# Reviewing a minibinder against a DUF1573 domain-containing protein

The target is a DUF1573 domain-containing protein from a Betaproteobacteria bacterium.

Target sequence: MGLGLVAHAASGFSLTGIDPDLKSYPLQSAEFGRLDIRAGWVDGAPERMVFEIRNPLAAPVHCASVQLDLRDRGRVIRGLEPAVWVPANQLRRSGLRPLRKEEVKQFSLVCTCLRRSDKGPCEAPLKP

Starting binder sequence: INEGDLWVLFLEYLIRELEKALKAGDAEKFRFTLRMARIALREFRRYLRRQRRRIDAGESEEVDRRKLRRYRRARRRARRIIRRLEREFRRAQQ

Folding the sequences together gives this model.
């Protein structure tokens, strides 16, 4: 992988205006635990699962999918409809369908933030 | 920074996770991460379609046509890499 890496190091960053040291990482357990996630199903539409995500962190988080343990299919991943970017101290809503309450044993949102290393703090993105 | 930049960074993360799972021989992790990558590619395409409509309507303030083109290029590149990793995974499963 020697010479091919030079292109990766130089070319991607300048187009986005993002600090090259900031990368997307999954939230650490403590960070994820601080999110206020409420989930349920819509009355009158039992195949509509809904999520409400409040982000008390000082940096934005991105939630694009959900891991589901399904009673008759095991572990699957579904995309949120829509995927949401939740700014610091704000709330966003999302969901997915069709998915009935009886099908779901457990769920866990898949969310990320920007940070400089897999153990560093979530950071606010830089403006261009 | 806007949502498109976050999508690109997320795809890069998923590619790193696929590479790690492949090197570790962790088939379960690879399959799970691949499903996330497919979802991400689909949702990013939907996001880009929405941005194109906003640009065409003269309503976009975050993404211009140049940036949209760059995002599309990044998505296509990510998809090619993910497909290559999938082929390598299938070969390793024989």
């Amino acid at each position: 992988m020697g010479l091919g890496l030079v292109a990766h190091a130089a070319s991607g960053f300048s187009l986005t205006g993002i600090d090259p040291d900031l990368k997307s990482y999954p939230l650490q357990s403590a960070e994820f635990g601080r999110l206020d996630i409420r989930a349920g199903w819509v009355d009158g539409a039992p195949e509509r699962m809904v999520f409400e995500i409040r982000n008390p962190l000082a940096a934005p988080v991105h939630c694009a999918s959900v891991q589901l343990d399904l009673r008759d299919r095991g572990r699957v991943i579904r995309g949120l409809e829509p995927a949401v970017w939740v700014p610091a101290n704000q709330l966003r809503r999302s969901g997915l369908r069709p998915l009935r309450k009886e099908e779901v044993k457990q769920f866990s949102l898949v969310c990320t933030c920007l940070r400089r290393s897999d153990k560093g703090p979530c950071e606010a993105p830089l403006k261009p | 920074i806007n949502e498109g930049d976050l999508w690109v960074l997320f795809l890069e993360y998923l590619i790193r996770e696929l590479e790690k799972a492949l090197k570790a021989g962790d088939a379960e992790k690879f399959r799970f991460t691949l499903r996330m990558a497919r979802i991400a590619l689909r949702e990013f395409r939907r996001y880009l379609r929405r941005q194109r409509r906003r640009i065409d309507a003269g309503e976009s303030e975050e993404v211009d046509r140049r940036k949209l083109r760059r995002y599309r290029r990044a998505r296509r590149r990510a998809r090619r890499i993910i497909r290559r990793l999938e082929r390598e995974f299938r070969r390793a499963q024989q």

All structures and outcomes here are computed rather than measured, so real binding may differ.

## Step 1: L9K+Y13E

Engagement of the target by the L9K+Y13E variant is predicted to wane relative to the starting design, which remains the template. The pair replaces hydrophobic side chains in the binder's first helix with charged ones. Neither design has a reliable bound pose, so no particular contact accounts for the decline.

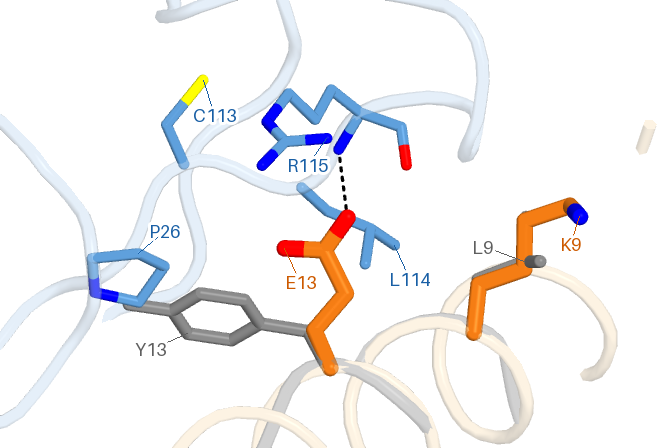
L9K+Y13E near target P26, C113, L114 and R115, with the old binder laid onto the new pose and old side chains in gray, new ones in orange and target residues in blue. Only one of the repeated predictions is pictured each time, with dashes for its possible hydrogen bonds; some don't hold up in repeat predictions, and the text doesn't count them.

## Step 2: I1K+F32A

Our model suggests that I1K+F32A hinders recognition of the target, and the pair is dropped. It puts a charge on the binder's N-terminal loop and removes an aromatic ring from helix 2. The pose is still uncertain, and the two effects cannot be separated.

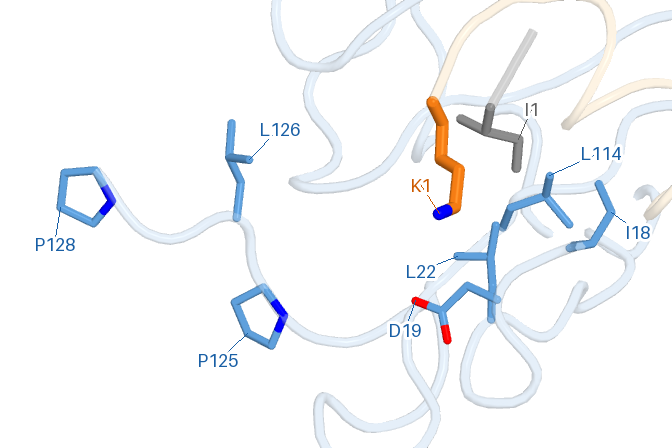
I1K with target I18, L22, L114 and P125.

## Step 3: I1Q

When I1Q is applied, binding is expected to weaken, so the template keeps isoleucine. Both polar replacements at binder position 1 appear in poorer variants, which may reflect a preference for a hydrophobic residue, though there is no dependable pose to confirm it.

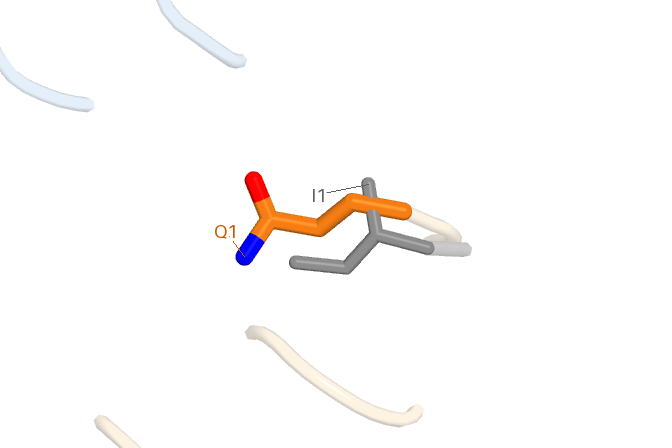
I1Q with the old binder laid onto the new pose and no target residue close enough to draw.

## Step 4: E43Q

The predicted effect of E43Q on binding is strongly favorable, and this variant becomes the template. A credible pose now emerges, in which Q43 on binder helix 2 hydrogen bonds to the backbone of target A64 and L80.

Glutamine is about the size of glutamate, but it is neutral and its amide can donate hydrogen bonds. A carboxylate cannot donate to backbone carbonyls and is costly to bury, which probably explains why so small a change matters so much.

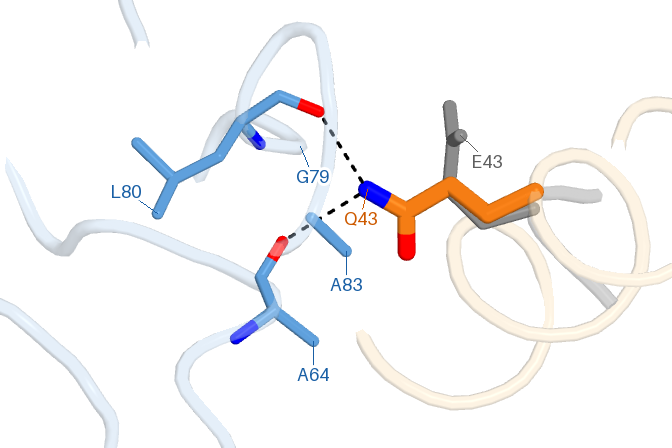
E43Q with target A64, G79, L80 and A83.

## Step 5: I39F

I39F seems to diminish predicted affinity sharply and is discarded. In the template, I39 sits one helical turn from Q43 and rests against target strand residues I77 and R78. With phenylalanine, the model no longer places the binder with confidence. The ring may be too large for this spot, holding helix 2 away from the backbone that Q43 needs to reach.

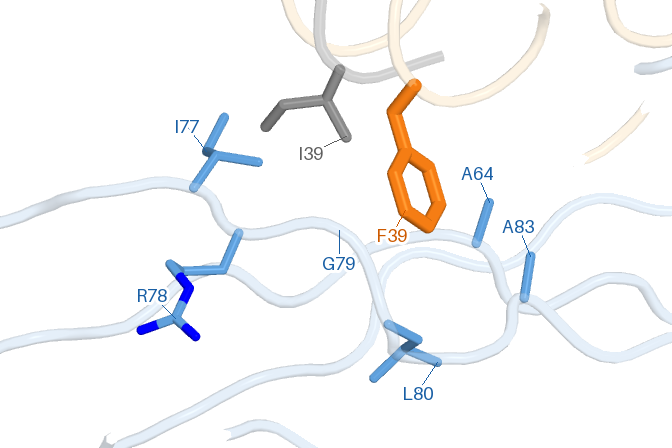
I39F with target A64, I77, R78, G79 and L80.

## Step 6: W7A

Modelled engagement of the target by the W7A variant persists essentially unchanged, and the template retains W7. This helix 1 tryptophan covers target H62, A64 and A83, whereas alanine makes no lasting contact. Meanwhile, binder I39 picks up target G79 and binder Q43 picks up target A83, which may offset the missing ring.

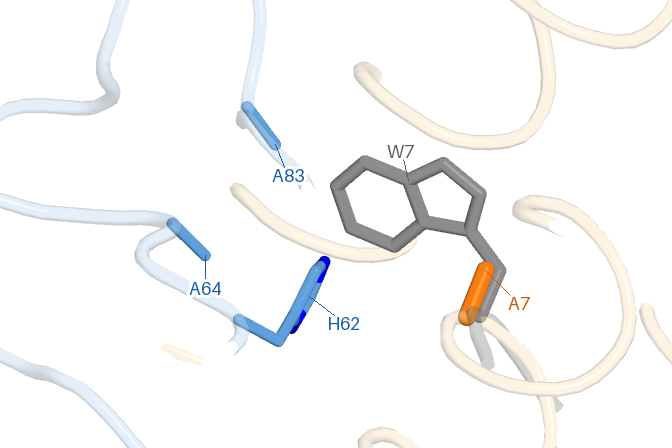
W7A with target H62, A64 and A83.

## Step 7: F32S

Our model suggests that F32S has little effect on recognition of the target, and it is not adopted. F32 on binder helix 2 lies against target Q67 and I77, while serine only grazes I77. The contacts do not explain why this loss is tolerated, but the ring appears dispensable in this template.

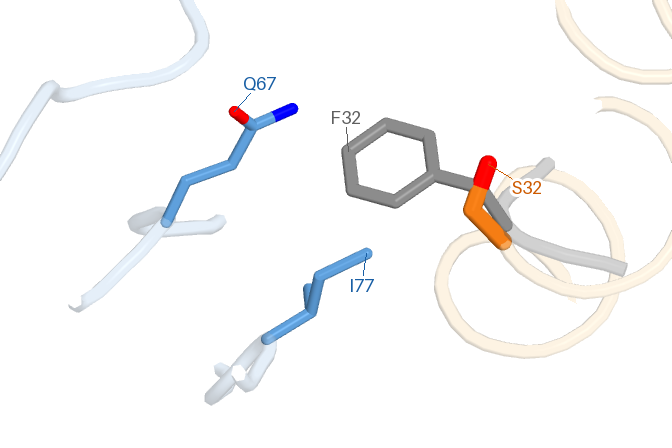
F32S with target Q67 and I77.

## Step 8: I1L+L6V

When I1L+L6V is applied, binding is expected to strengthen, and both changes enter the template. At the binder's N-terminus, I1 touches only target P125, while L1 also reaches W85 and L114. In helix 1, L6 contacts target W85 and L114, while the shorter V6 contacts H62 and W85. Binder I39 also gains target G79.

The smaller valine may leave room for L1 to settle against this hydrophobic patch. Neither change is tested alone, so the credit belongs to the pair.

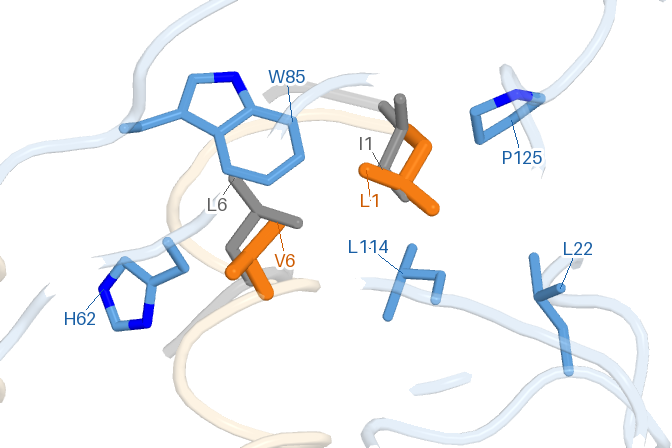
I1L+L6V with target L22, H62, W85, L114 and P125.

## Step 9: W7F

The computed effect of W7F on binding is neutral, so the template stands. The smaller ring keeps target A83 but gives up H62 and A64. Binder Q43 gains target A83, and binder R77 forms a hydrogen bond to the backbone of target G12. With alanine and phenylalanine both tolerated, position 7 appears undemanding about size.

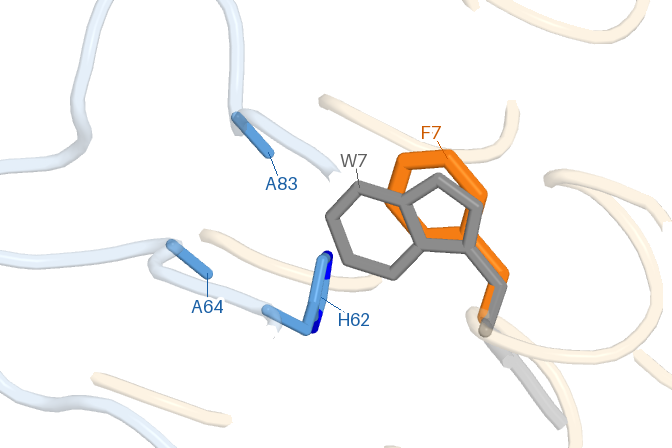
W7F with target H62, A64 and A83.

## Step 10: R73H

R73H seems to leave predicted affinity intact and is not carried forward. Position 73 lies on binder helix 3, where neither arginine nor histidine keeps steady contact with the target. Shortening the side chain and removing most of its charge presumably costs little for that reason.

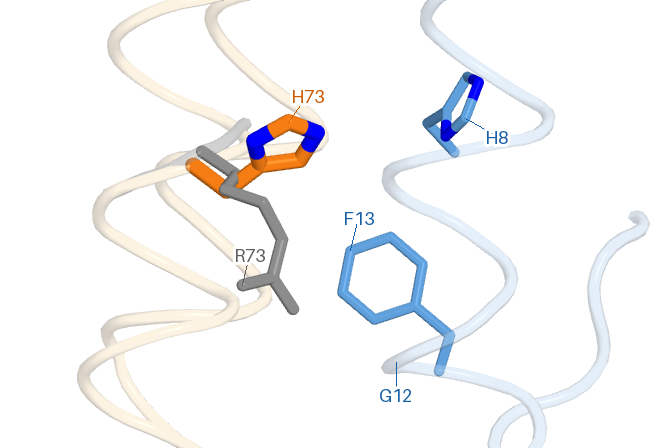
R73H with target H8, G12 and F13.

## Step 11: E28G

Engagement of the target by the E28G variant is predicted to stay about level, and the template keeps E28. This helix 2 glutamate only brushes target R75, and glycine loses that contact. Binder F32 also loses target R75, while binder A78 gains target F13. The opposite charges of E28 and R75 evidently add little here, perhaps because water competes for both.

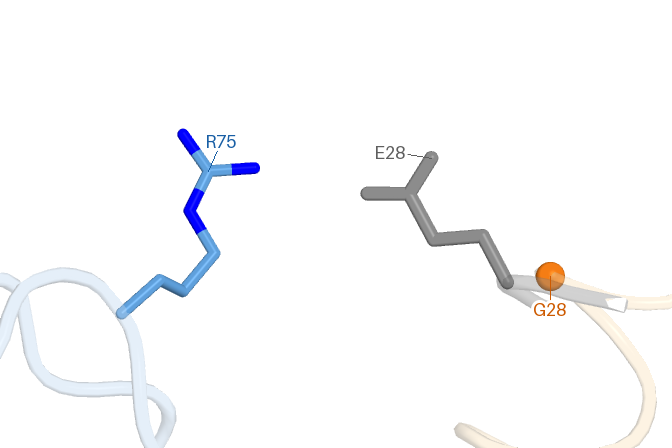
E28G with target R75.

## Step 12: A74T

Our model suggests that A74T does not appreciably affect recognition of the target, and it is set aside. Alanine on binder helix 3 has no stable partner on the target, and the larger threonine just reaches loop residues F13 and L15. Binder E12 also meets target S14. These additions are probably too marginal to matter.

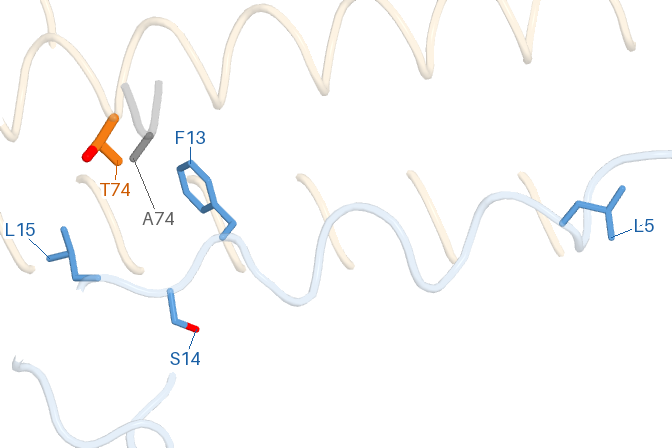
A74T with target L5, F13, S14 and L15.

## Step 13: I81M

When I81M is applied, binding is expected to hold steady, leaving the template as it is. Methionine is longer and more flexible than isoleucine, but neither maintains contact with the target from this position on binder helix 3.

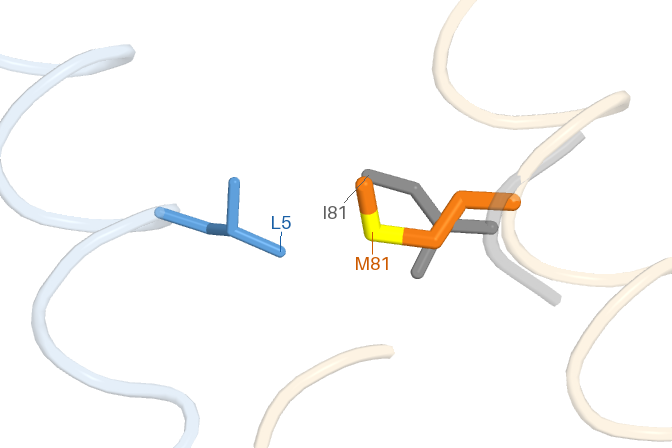
I81M with target L5.

## Step 14: Y13L

The modelled effect of Y13L on binding is neutral, and tyrosine stays. Y13 on binder helix 1 lies across target strand residues S24, P26 and T112. Leucine keeps S24 and P26 and trades T112 for Y25. Nonpolar bulk seems sufficient here, without the ring or its hydroxyl.

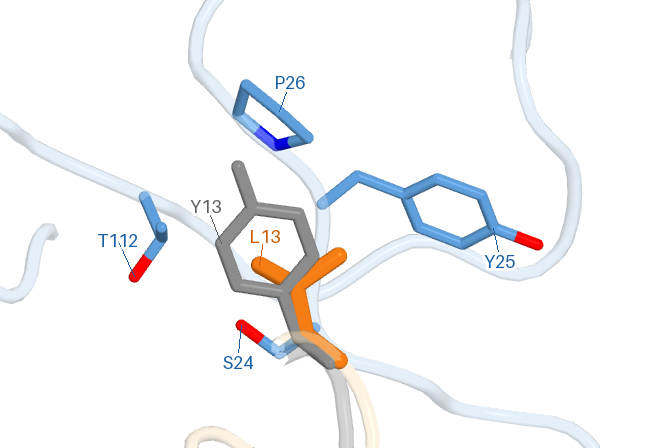
Y13L with target S24, Y25, P26 and T112.

## Step 15: E3M

E3M seems to enhance predicted affinity and joins the template. Glutamate near the start of binder helix 1 has no consistent target contact, whereas methionine rests on target W85. A flexible, sulfur-containing side chain suits an indole ring and likely extends the hydrophobic cover provided by binder L1 and V6. The gain comes even though binder L1 loses target L114 and binder F32 loses target R75.

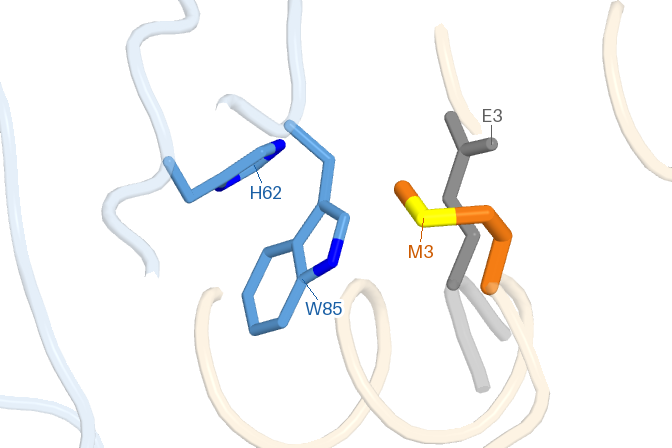
E3M with target H62 and W85.

## Step 16: R77D

Computed engagement of the target by the R77D variant persists much as before, and the change is not kept. Binder R77, on helix 3, has no steady partner, and aspartate makes only glancing contact with target A9. Tolerance of a charge reversal fits the view that this helix is peripheral to the interface.

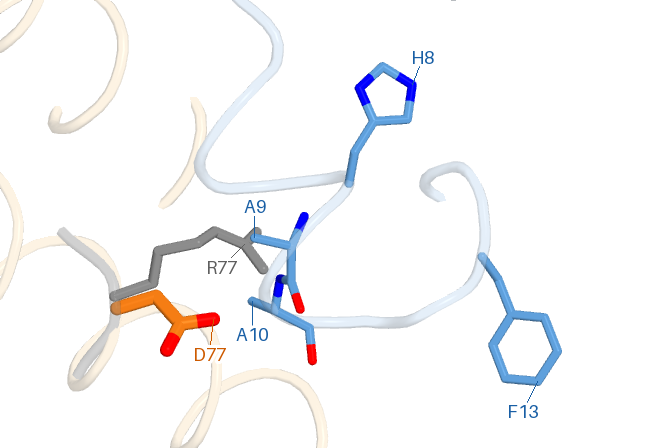
R77D with target H8, A9, A10 and F13.

## Step 17: L9W

Our model suggests that L9W severely hinders recognition of the target, so leucine is retained. L9 on binder helix 1 sits against target L114, and with tryptophan the pose becomes unreliable. The indole probably cannot fit where leucine meets the strand. Lysine at this position also appears in a poorer variant, but only alongside Y13E and before any clear pose exists.

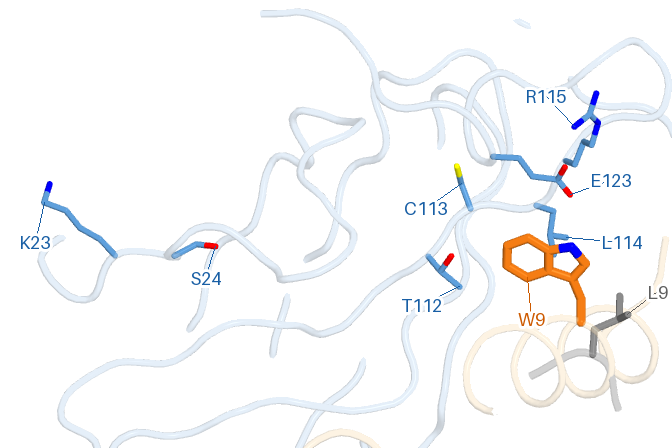
L9W with target S24, T112, C113, L114 and R115.

## The resulting design

The best design is the template from step 15, carrying I1L+E3M+L6V+E43Q. It is predicted to bind far better than the starting design, with a confidently modelled interface.

Final binder sequence: LNMGDVWVLFLEYLIRELEKALKAGDAEKFRFTLRMARIALRQFRRYLRRQRRRIDAGESEEVDRRKLRRYRRARRRARRIIRRLEREFRRAQQ

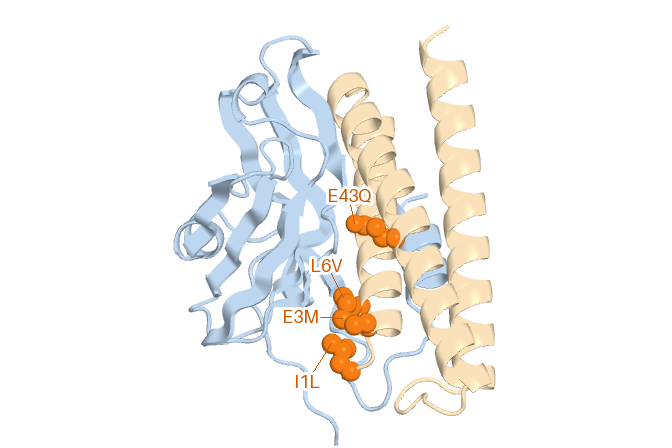
The whole final complex, with the target in pale blue, the binder in pale orange and side chains that differ from the start as orange spheres.

## What this target wants from a binder

The predictions favor a binder that lays helices 1 and 2 across the target's strands. The clearest preference is for glutamine over glutamate at binder position 43, where it hydrogen bonds to the backbone of target A64 and L80. Next to it, a compact aliphatic residue such as I39 suits target I77, R78 and G79.

They also favor hydrophobic side chains around target W85, supplied by binder L1, M3 and V6, and a moderately sized one at position 9 against target L114. Binder F10 contacts target H62, A64 and T112, and binder R35 and M36 contact target I77. Binder R16 hydrogen bonds to the backbone of target S24. These last positions are untested, so their importance is unknown.

Binder positions 7, 13, 28 and 32 tolerate the single replacements tried, although E28 forms a salt bridge with target R75 in the final model. The helix 3 changes make little difference. The predictions argue most strongly against glutamate at position 43 and large aromatic rings at positions 9 and 39, and more mildly against glutamate at position 3 or, tentatively, a polar residue at position 1.